# A nanobody against a Gemmobacter response regulator

The nanobody covers a mostly helical surface of a response regulator from Gemmobacter, together with the loops beside it. This surface mixes exposed hydrophobic side chains with acidic and basic ones. All structures and outcomes here are computational predictions, and none comes from an assay.

Target sequence, possibly one domain of the full protein: MSDPRIIHVDDCPDIRVLVKIALETVAGLPLVQFESGDEVVRHAQDIEADLFLLDVMMPGLTGPQAFQQLRAMPRFSATPAIFLTAKATERELKDLKGPGILGTITKPFDALTLGQQIRALWDASLFGRVA

Starting nanobody: QVQLVESGGGLVQAGGTLKLSCAASGSTSGIFLMAWYRQAPGKQRELVASIFRAAIPDYADSVKGRFTISKDNAENTLYLRMNSLKPEDTAVYYCKAMSQSPSGYDHYWGQGTQVTVSS

The two are predicted to dock like this:
């Protein structure tokens, strides 16, 4: 069982730094990062991903919109996502459920435990659990 | 609230060294990430270096090996030591801090300090 190749997308440079520290330095999970939903979609043919980690609210394509476009591509049609989201209403959280969505992680998150949270969701998805 | 005040900017010849300081005051106990940004004339503000919990630094590729970020928790002061300065490092340098709140992250900015590197 190998670690997932993670693609992270967030338009906030500080959050990208925080996630990079949490995953690469603390958890030993390498990742590739993009600044927008439009950017990751534009580079989709040149990337390899086992798991998308997507901010929800971004200028241009939102995280869910970017995920929808990525899942429409044959190479990513089975690739799951985890969403990073600010504290949200129950209505907003309902929009973050569906096929291929492993879960949500609320901001602010703890950079010391973020990798463990992601590993838990990833490992659960590998054992074929029904969402 | 957090207030950030930068100092230490100035004019320096290429190849020279400067040390920027950013004194943090106010409700600082929740700060977990501090950073230096810079904005050159006609360009967008860019992240230069950051430090997580005064312990884990990260650097933009353009400054890696030349700049060192550090924080003195006792003095609540962020530093950026800039060695081997180049004309392309000329910019206004801004201190930034992030803290947690129940609704997300709070972001605080300093007023900026000018760094000018002559060729």

Numbering is sequential along each chain and follows no antibody scheme. Every change is to the nanobody, and each candidate is built from the running best and compared with it.

At the start, the nanobody's Leu33, Tyr37, Lys96 and Met98 gather around target Asp14. Its Phe32, Leu47, Phe52 and Ile56 cover a largely hydrophobic helix face made of target Val17, Leu18, Ile21 and Thr25, and its Asp58 pairs with target Lys20. From CDR3, Gln100 and Tyr105 reach the target loop around Pro108.

## Asp58 to Glu

Predicted binding is essentially unchanged. In CDR2, Asp58 lies against target Lys20 and forms a salt bridge with it. Glutamate keeps both interactions and also reaches target Ile21, so the site appears to accept either length of acid. The starting design remains the running best.

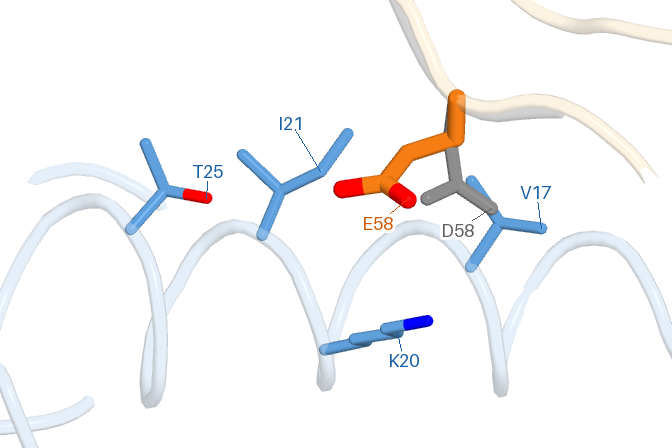
Asp58 to Glu beside target Val17, Lys20, Ile21 and Thr25, with the old side chain in gray, the new one in orange and target residues in blue. Throughout, dashed lines are the polar contacts of just the one model drawn; only those that persist from model to model count as bonds in the text.

## Phe52 to Met, Arg53 to Leu, Ile56 to Trp

This candidate has lower predicted affinity. Before these CDR2 changes, Phe52 rests on target Leu18, Ile21 and Ala111, Ile56 rests on target Ile21 and Thr25, and Arg53 grazes target Asp110 and Leu112. The candidate cannot be placed reliably, so its contacts are unknown. A flexible methionine and a bulky tryptophan may fit the helix poorly despite being hydrophobic. The changes are dropped.

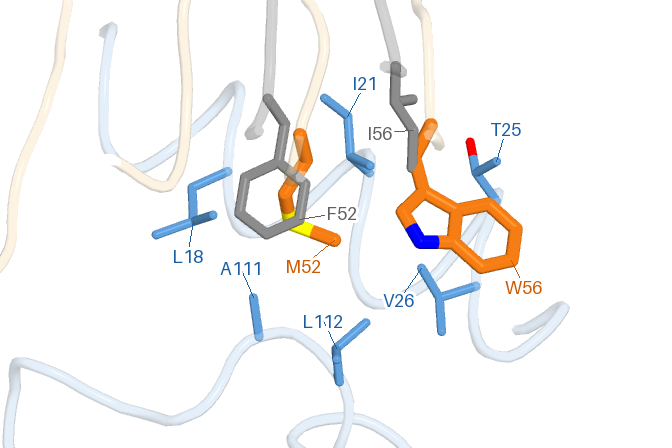
Phe52 to Met and Ile56 to Trp near target Leu18, Ile21, Thr25 and Ala111.

## Phe52 to Tyr, Gln100 to Ser, Ser103 to Gly

Predicted binding is stronger, and this candidate becomes the running best. Tyr52 keeps the contacts with target Leu18 and Ala111 while trading Ile21 for Leu112. In CDR3, Ser100 touches target Pro108 as glutamine does, and Gly103 brushes target Ala86 and Lys87, where serine has no lasting contact. Framework Leu47 also gains target Pro13.

Tyrosine preserves the aromatic ring and adds a hydroxyl, which may suit the edge of a hydrophobic patch, while glycine may let CDR3 settle closer. The gain belongs to the three changes as a set.

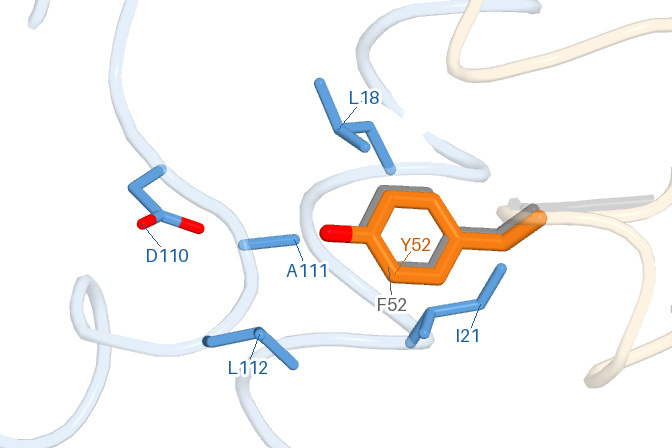
Phe52 to Tyr among target Leu18, Ile21, Asp110, Ala111 and Leu112.

## Pro102 to Asp, Gly104 to Glu, Tyr105 to Lys

These CDR3 changes are predicted to be very harmful. In the running best, Tyr105 lies against target Ile15, Lys107 and Pro108 and hydrogen bonds to the backbone of target Phe109. Pro102 only skims target Lys87, and Gly104 skims target Lys107 and Pro108. No dependable pose emerges for the candidate. Losing the ring and hydroxyl is a plausible cause, although the added acids could also disturb the loop. None of the changes is kept.

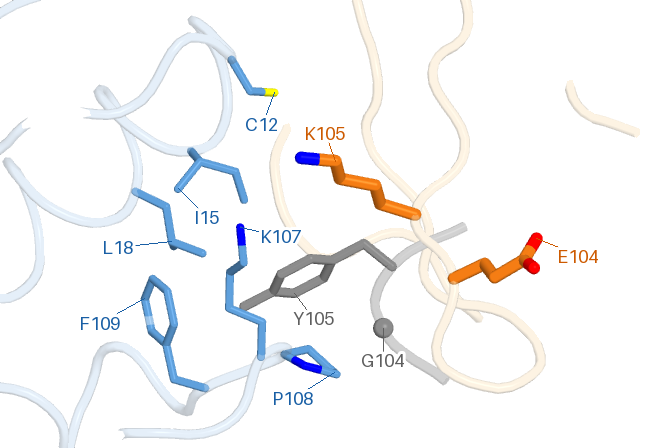
Tyr105 to Lys and Gly104 to Glu near target Ile15, Lys107, Pro108 and Phe109.

## Tyr52 to His, Asp58 to Leu, Met98 to Asp

Predicted affinity falls sharply, and the running best stands. With no credible complex to inspect, the explanation rests on the old contacts. Histidine offers target Leu18, Ala111 and Leu112 a smaller, more polar ring, and leucine cannot form a salt bridge with target Lys20. Met98 in CDR3 lies against target Asp14, so an aspartate there would probably bring like charges together.

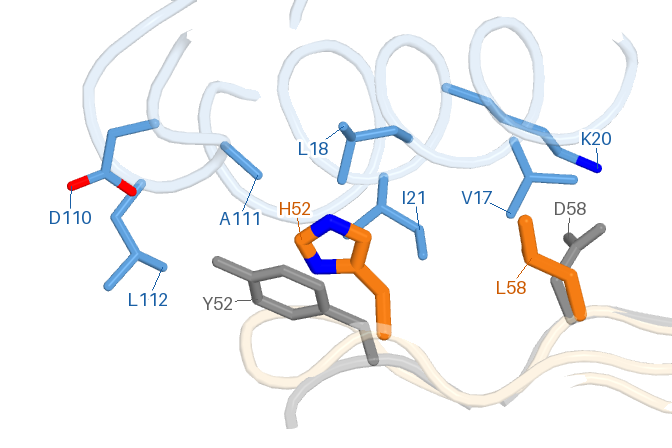
Tyr52 to His and Asp58 to Leu, laid onto the earlier design's pose, near target Leu18, Lys20 and Ala111.

## Lys96 to Arg

Predicted binding is weaker with this single change. At the base of CDR3, arginine keeps lysine's salt bridge to target Asp14, and the nanobody's His107 gains contact and a hydrogen bond with the same aspartate. However, framework Tyr37 no longer fits closely against Asp14, and Leu47 loses target Pro13. The larger guanidinium group seems to rearrange a crowded site, so matching the charge is not enough. Lys96 stays.

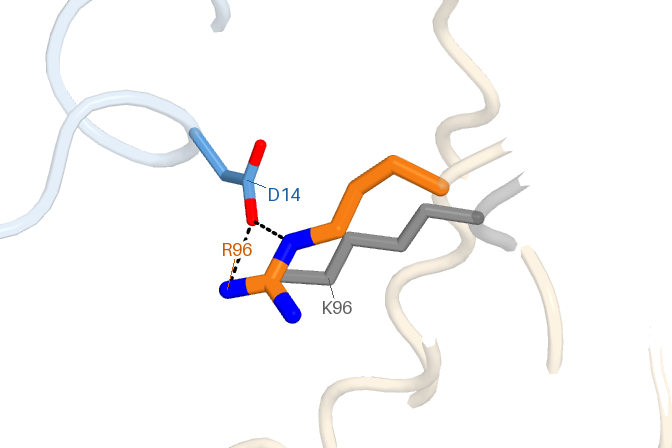
Lys96 to Arg beside target Asp14.

## Phe32 to Met, Lys96 to Leu, Gly103 to Ala, Gly104 to Val

The combination is expected to hurt badly and is discarded. Its binding pose is uncertain. Leucine removes the charge that pairs with target Asp14, possibly leaving that acid partly buried without a counterion. The candidate also replaces the CDR1 ring that touches target Leu18, and adds side chains to two CDR3 glycines that pass close to the target. Any of these could contribute.

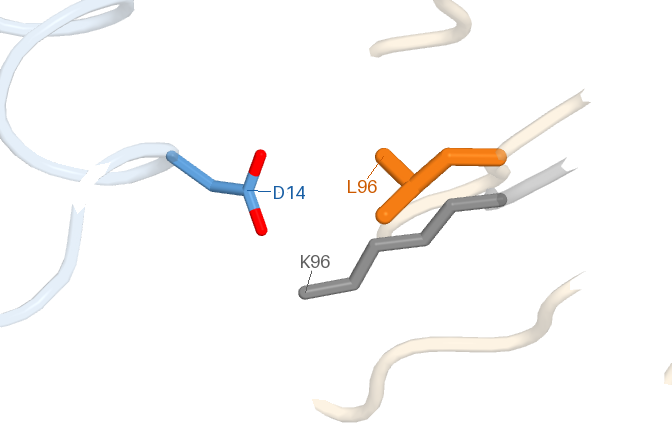
Lys96 to Leu beside target Asp14.

## Ile56 to Val, Lys96 to Ile, Tyr105 to Asn

Predicted binding is much weaker, so the running best is retained. No trustworthy pose is found. Valine has less surface to offer target Ile21 and Thr25, and isoleucine cannot balance the charge of target Asp14. Asparagine can form hydrogen bonds, but is probably too short to reach the backbone of target Phe109 as tyrosine does.

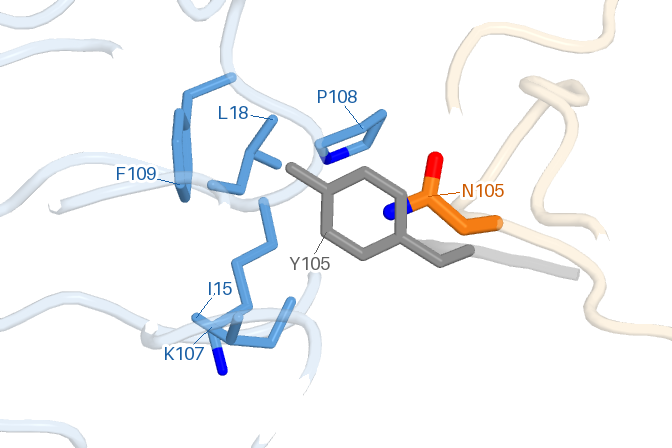
Tyr105 to Asn, laid onto the earlier design's pose, near target Ile15, Lys107, Pro108 and Phe109.

## Tyr52 to Phe, Asp58 to Ser, Ser100 to Asn, Tyr105 to Asn

This candidate has far lower predicted affinity and is set aside. Its position on the target is unresolved. Phe52 and an amide at position 100 resemble the starting design, which does have a defined pose. The likelier causes are therefore the loss of the acid facing target Lys20 and of the ring beside target Pro108.

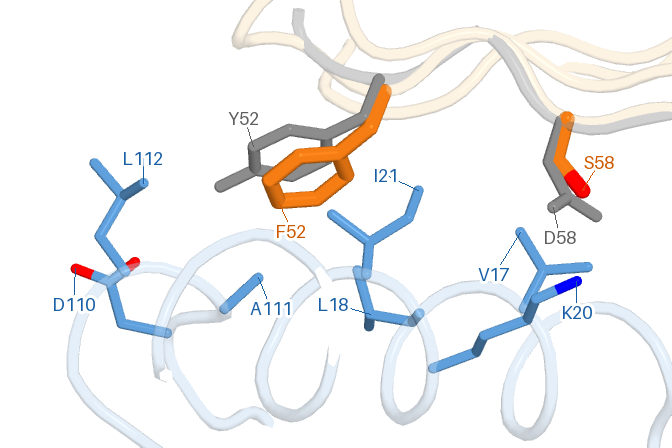
Tyr52 to Phe and Asp58 to Ser, laid onto the earlier design's pose, near target Leu18, Lys20 and Ala111.

## Leu33 to Tyr, Asp58 to Arg, Ser100 to Lys, Tyr105 to Gln

Together these are predicted to be strongly harmful, and none is adopted. The prediction yields no convincing complex. Arg58 would face target Lys20 with a like charge, and Lys100 would sit by target Pro108, close to Lys107. Glutamine lacks the flat surface of Tyr105, while a tyrosine in place of Leu33, which lightly touches target Asp14, may crowd that site.

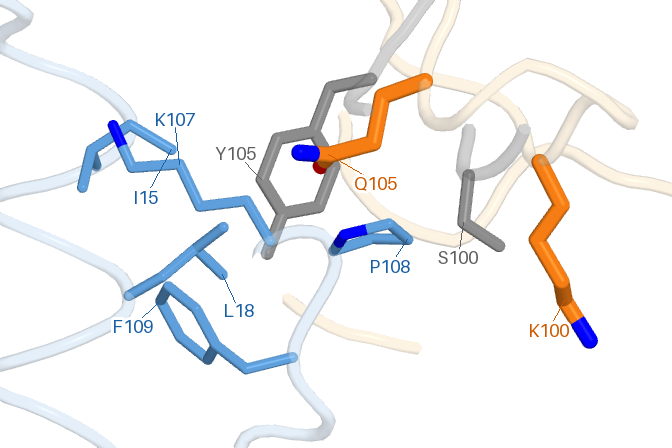
Tyr105 to Gln and Ser100 to Lys near target Ile15, Lys107, Pro108 and Phe109.

## Ile56 to Ser, Met98 to Arg, Gly103 to Glu, Tyr105 to Ile

Predicted binding weakens greatly, leaving the running best in place. Arg98 beside target Asp14 and Glu103 near target Lys87 look complementary in charge, but there is no reliable pose to show either pairing. Serine gives up hydrophobic cover of target Ile21, and isoleucine has no hydroxyl for the backbone of target Phe109. These losses may outweigh any new attraction.

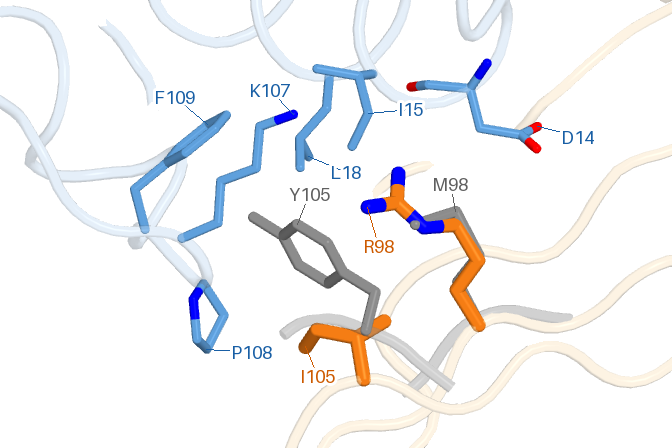
Tyr105 to Ile and Met98 to Arg, laid onto the earlier design's pose, near target Asp14, Ile15, Pro108 and Phe109.

## Tyr52 to Phe, Asp58 to Ala, Gly104 to Ser, Tyr105 to Val

Predicted affinity is much lower, and the candidate is rejected. It has no well-defined pose. Alanine cannot pair with target Lys20, and valine supplies neither tyrosine's reach nor its hydrogen bond to target Phe109. Charged, polar and aliphatic replacements of Tyr105 all accompany large predicted losses, which suggests that the tyrosine matters, though each comes with other changes.

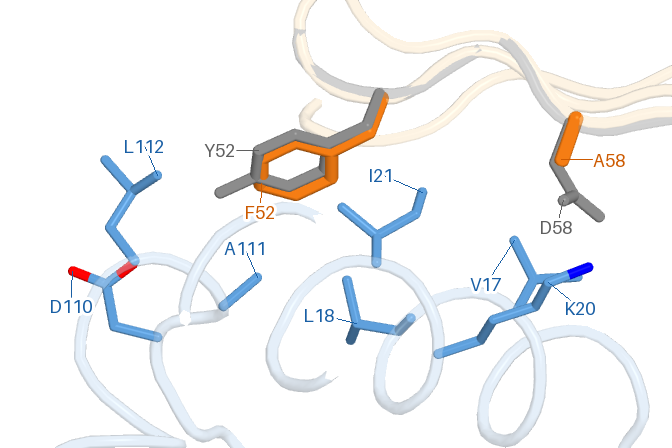
Tyr52 to Phe and Asp58 to Ala, laid onto the earlier design's pose, near target Val17, Leu18, Lys20 and Ala111.

## Pro57 to Ala

This change is predicted to be helpful and joins the running best. Neither proline nor alanine makes sustained contact with the target, so contacts do not explain the gain. Position 57 lies in CDR2 between Ile56 and Asp58, and freeing the backbone from proline's ring may help those neighbors sit against the target helix.

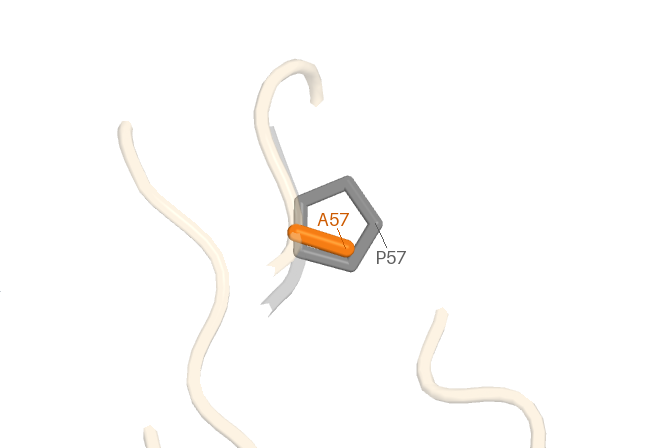
Pro57 to Ala, with no target residue close enough to be drawn.

## Ala54 to Gly, Ala55 to Ile, Pro102 to Ser

Predicted binding is weaker, and the changes are not kept. CDR2 positions 54 and 55 stay clear of the target both before and after. Ser102 loses proline's glancing touch on target Lys87, and framework Tyr37 loses a contact with target Pro13. These small differences give no clear explanation, and an effect on loop shape is possible.

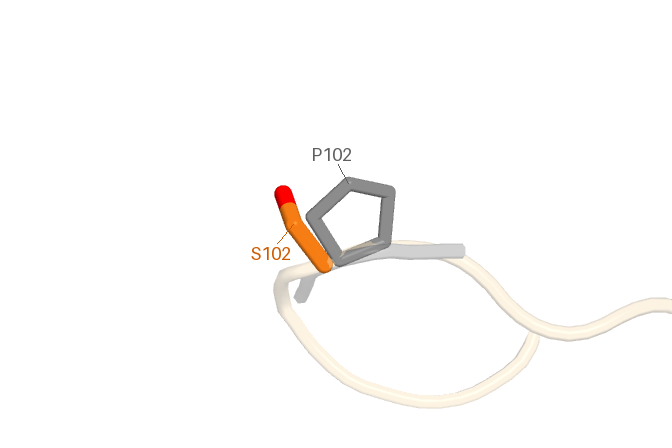
Pro102 to Ser, with no target residue near enough to appear.

## Ser50 to Thr, Tyr52 to Phe, Ile56 to Pro

These CDR2 changes are expected to hurt severely, and the running best carries on without them. The candidate cannot be positioned with confidence. Proline restricts the backbone and replaces the side chain covering target Ile21 and Thr25, making it a likely cause. Threonine also adds bulk where Ser50 grazes target Val17, and position 52 loses its hydroxyl.

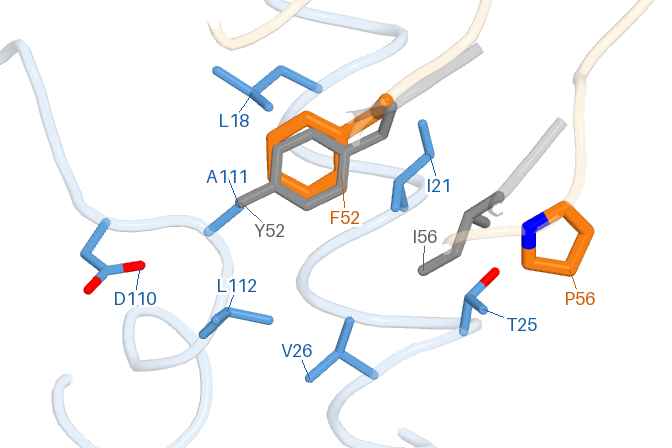
Tyr52 to Phe and Ile56 to Pro near target Leu18, Ile21, Thr25 and Ala111.

## Phe32 to Val, Ala54 to Gly, Ser99 to Glu, Pro102 to Ser

Predicted binding is much stronger, making this the new running best. None of the four new residues holds a steady contact with the target. Val32 gives up phenylalanine's contact with target Leu18, Ser102 leaves target Lys87, and Tyr37 loses target Pro13. The new contacts come from neighbors: Leu33 now meets target Val17, and Met98 meets target Ile15.

A smaller residue at position 32 may let the loops sit closer, and Glu99 may influence the shape or charge of CDR3. Gly54 and Ser102 also occur in the earlier candidate with Ile55, whose predicted binding is weaker. That points toward Val32 or Glu99, but neither is tested alone.

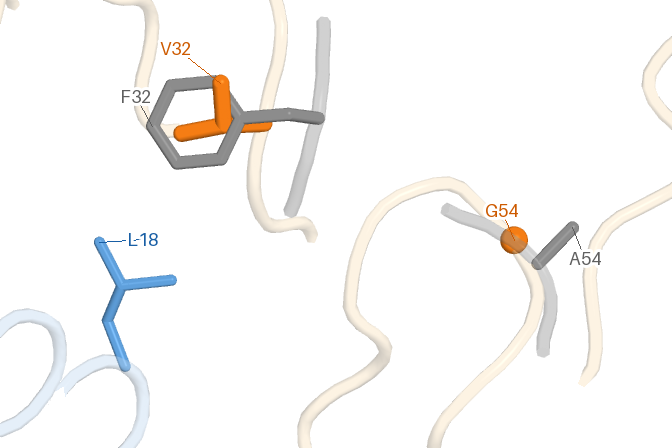
Phe32 to Val and Ala54 to Gly, shown with target Leu18.

## His107 to Arg

Predicted affinity is lower with this change. The nanobody's His107, in CDR3, only brushes target Cys12 and Asp14, whereas arginine forms a salt bridge with Asp14. Leu33 also gains target Leu18, and Tyr52 gains a hydrogen bond to target Asp110. Against that, Tyr37 loses its hydrogen bond and close contact with Asp14, and Lys96 no longer fits snugly against it. The new bridge appears to disturb a better arrangement, so His107 stays.

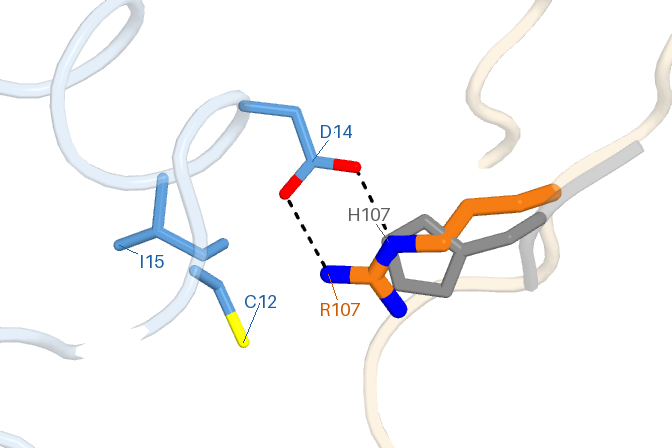
The nanobody's His107 to Arg beside target Cys12, Asp14 and Ile15.

## The best design overall

The best design carries Phe32 to Val, Phe52 to Tyr, Ala54 to Gly, Pro57 to Ala, Ser99 to Glu, Gln100 to Ser, Pro102 to Ser and Ser103 to Gly. Its predicted binding is far stronger than that of the starting nanobody, and its interface is modelled with confidence.

Final nanobody: QVQLVESGGGLVQAGGTLKLSCAASGSTSGIVLMAWYRQAPGKQRELVASIYRGAIADYADSVKGRFTISKDNAENTLYLRMNSLKPEDTAVYYCKAMESSSGGYDHYWGQGTQVTVSS

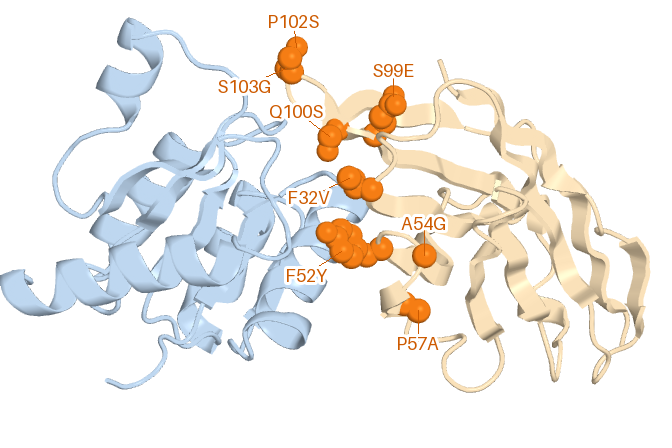
The final complex, with the target in pale blue, the nanobody in pale orange and side chains that differ from the start as orange spheres.

## What this target wants from a binder

Around target Asp14, the predictions favor a salt bridge from Lys96 and a hydrogen bond from Tyr37. Leu33 and Met98 flank the site and extend to target Val17 and Ile15, while Leu47 covers target Pro13. Arginine at nanobody position 96 or 107 lowers predicted affinity even though it pairs with Asp14.

Along the helix, they favor an aromatic residue at position 52, tyrosine in the best design, over target Leu18, Ile21 and Ala111. Ile56 supplies hydrophobic cover for target Ile21 and Thr25, and either acid at position 58 suits target Lys20. At the adjacent target loop, Ser100 touches Pro108, while Tyr105 lies against Ile15, Leu18, Lys107 and Pro108 and hydrogen bonds to the Phe109 backbone.

The predictions argue against crowding target Asp14, removing the charges at nanobody positions 58 and 96, or replacing Ile56 or Tyr105, although the evidence on removal and replacement comes from combined changes. They favor keeping those anchors and adjusting the loop residues around them, where changes such as Pro57 to Ala can raise predicted affinity without touching the target.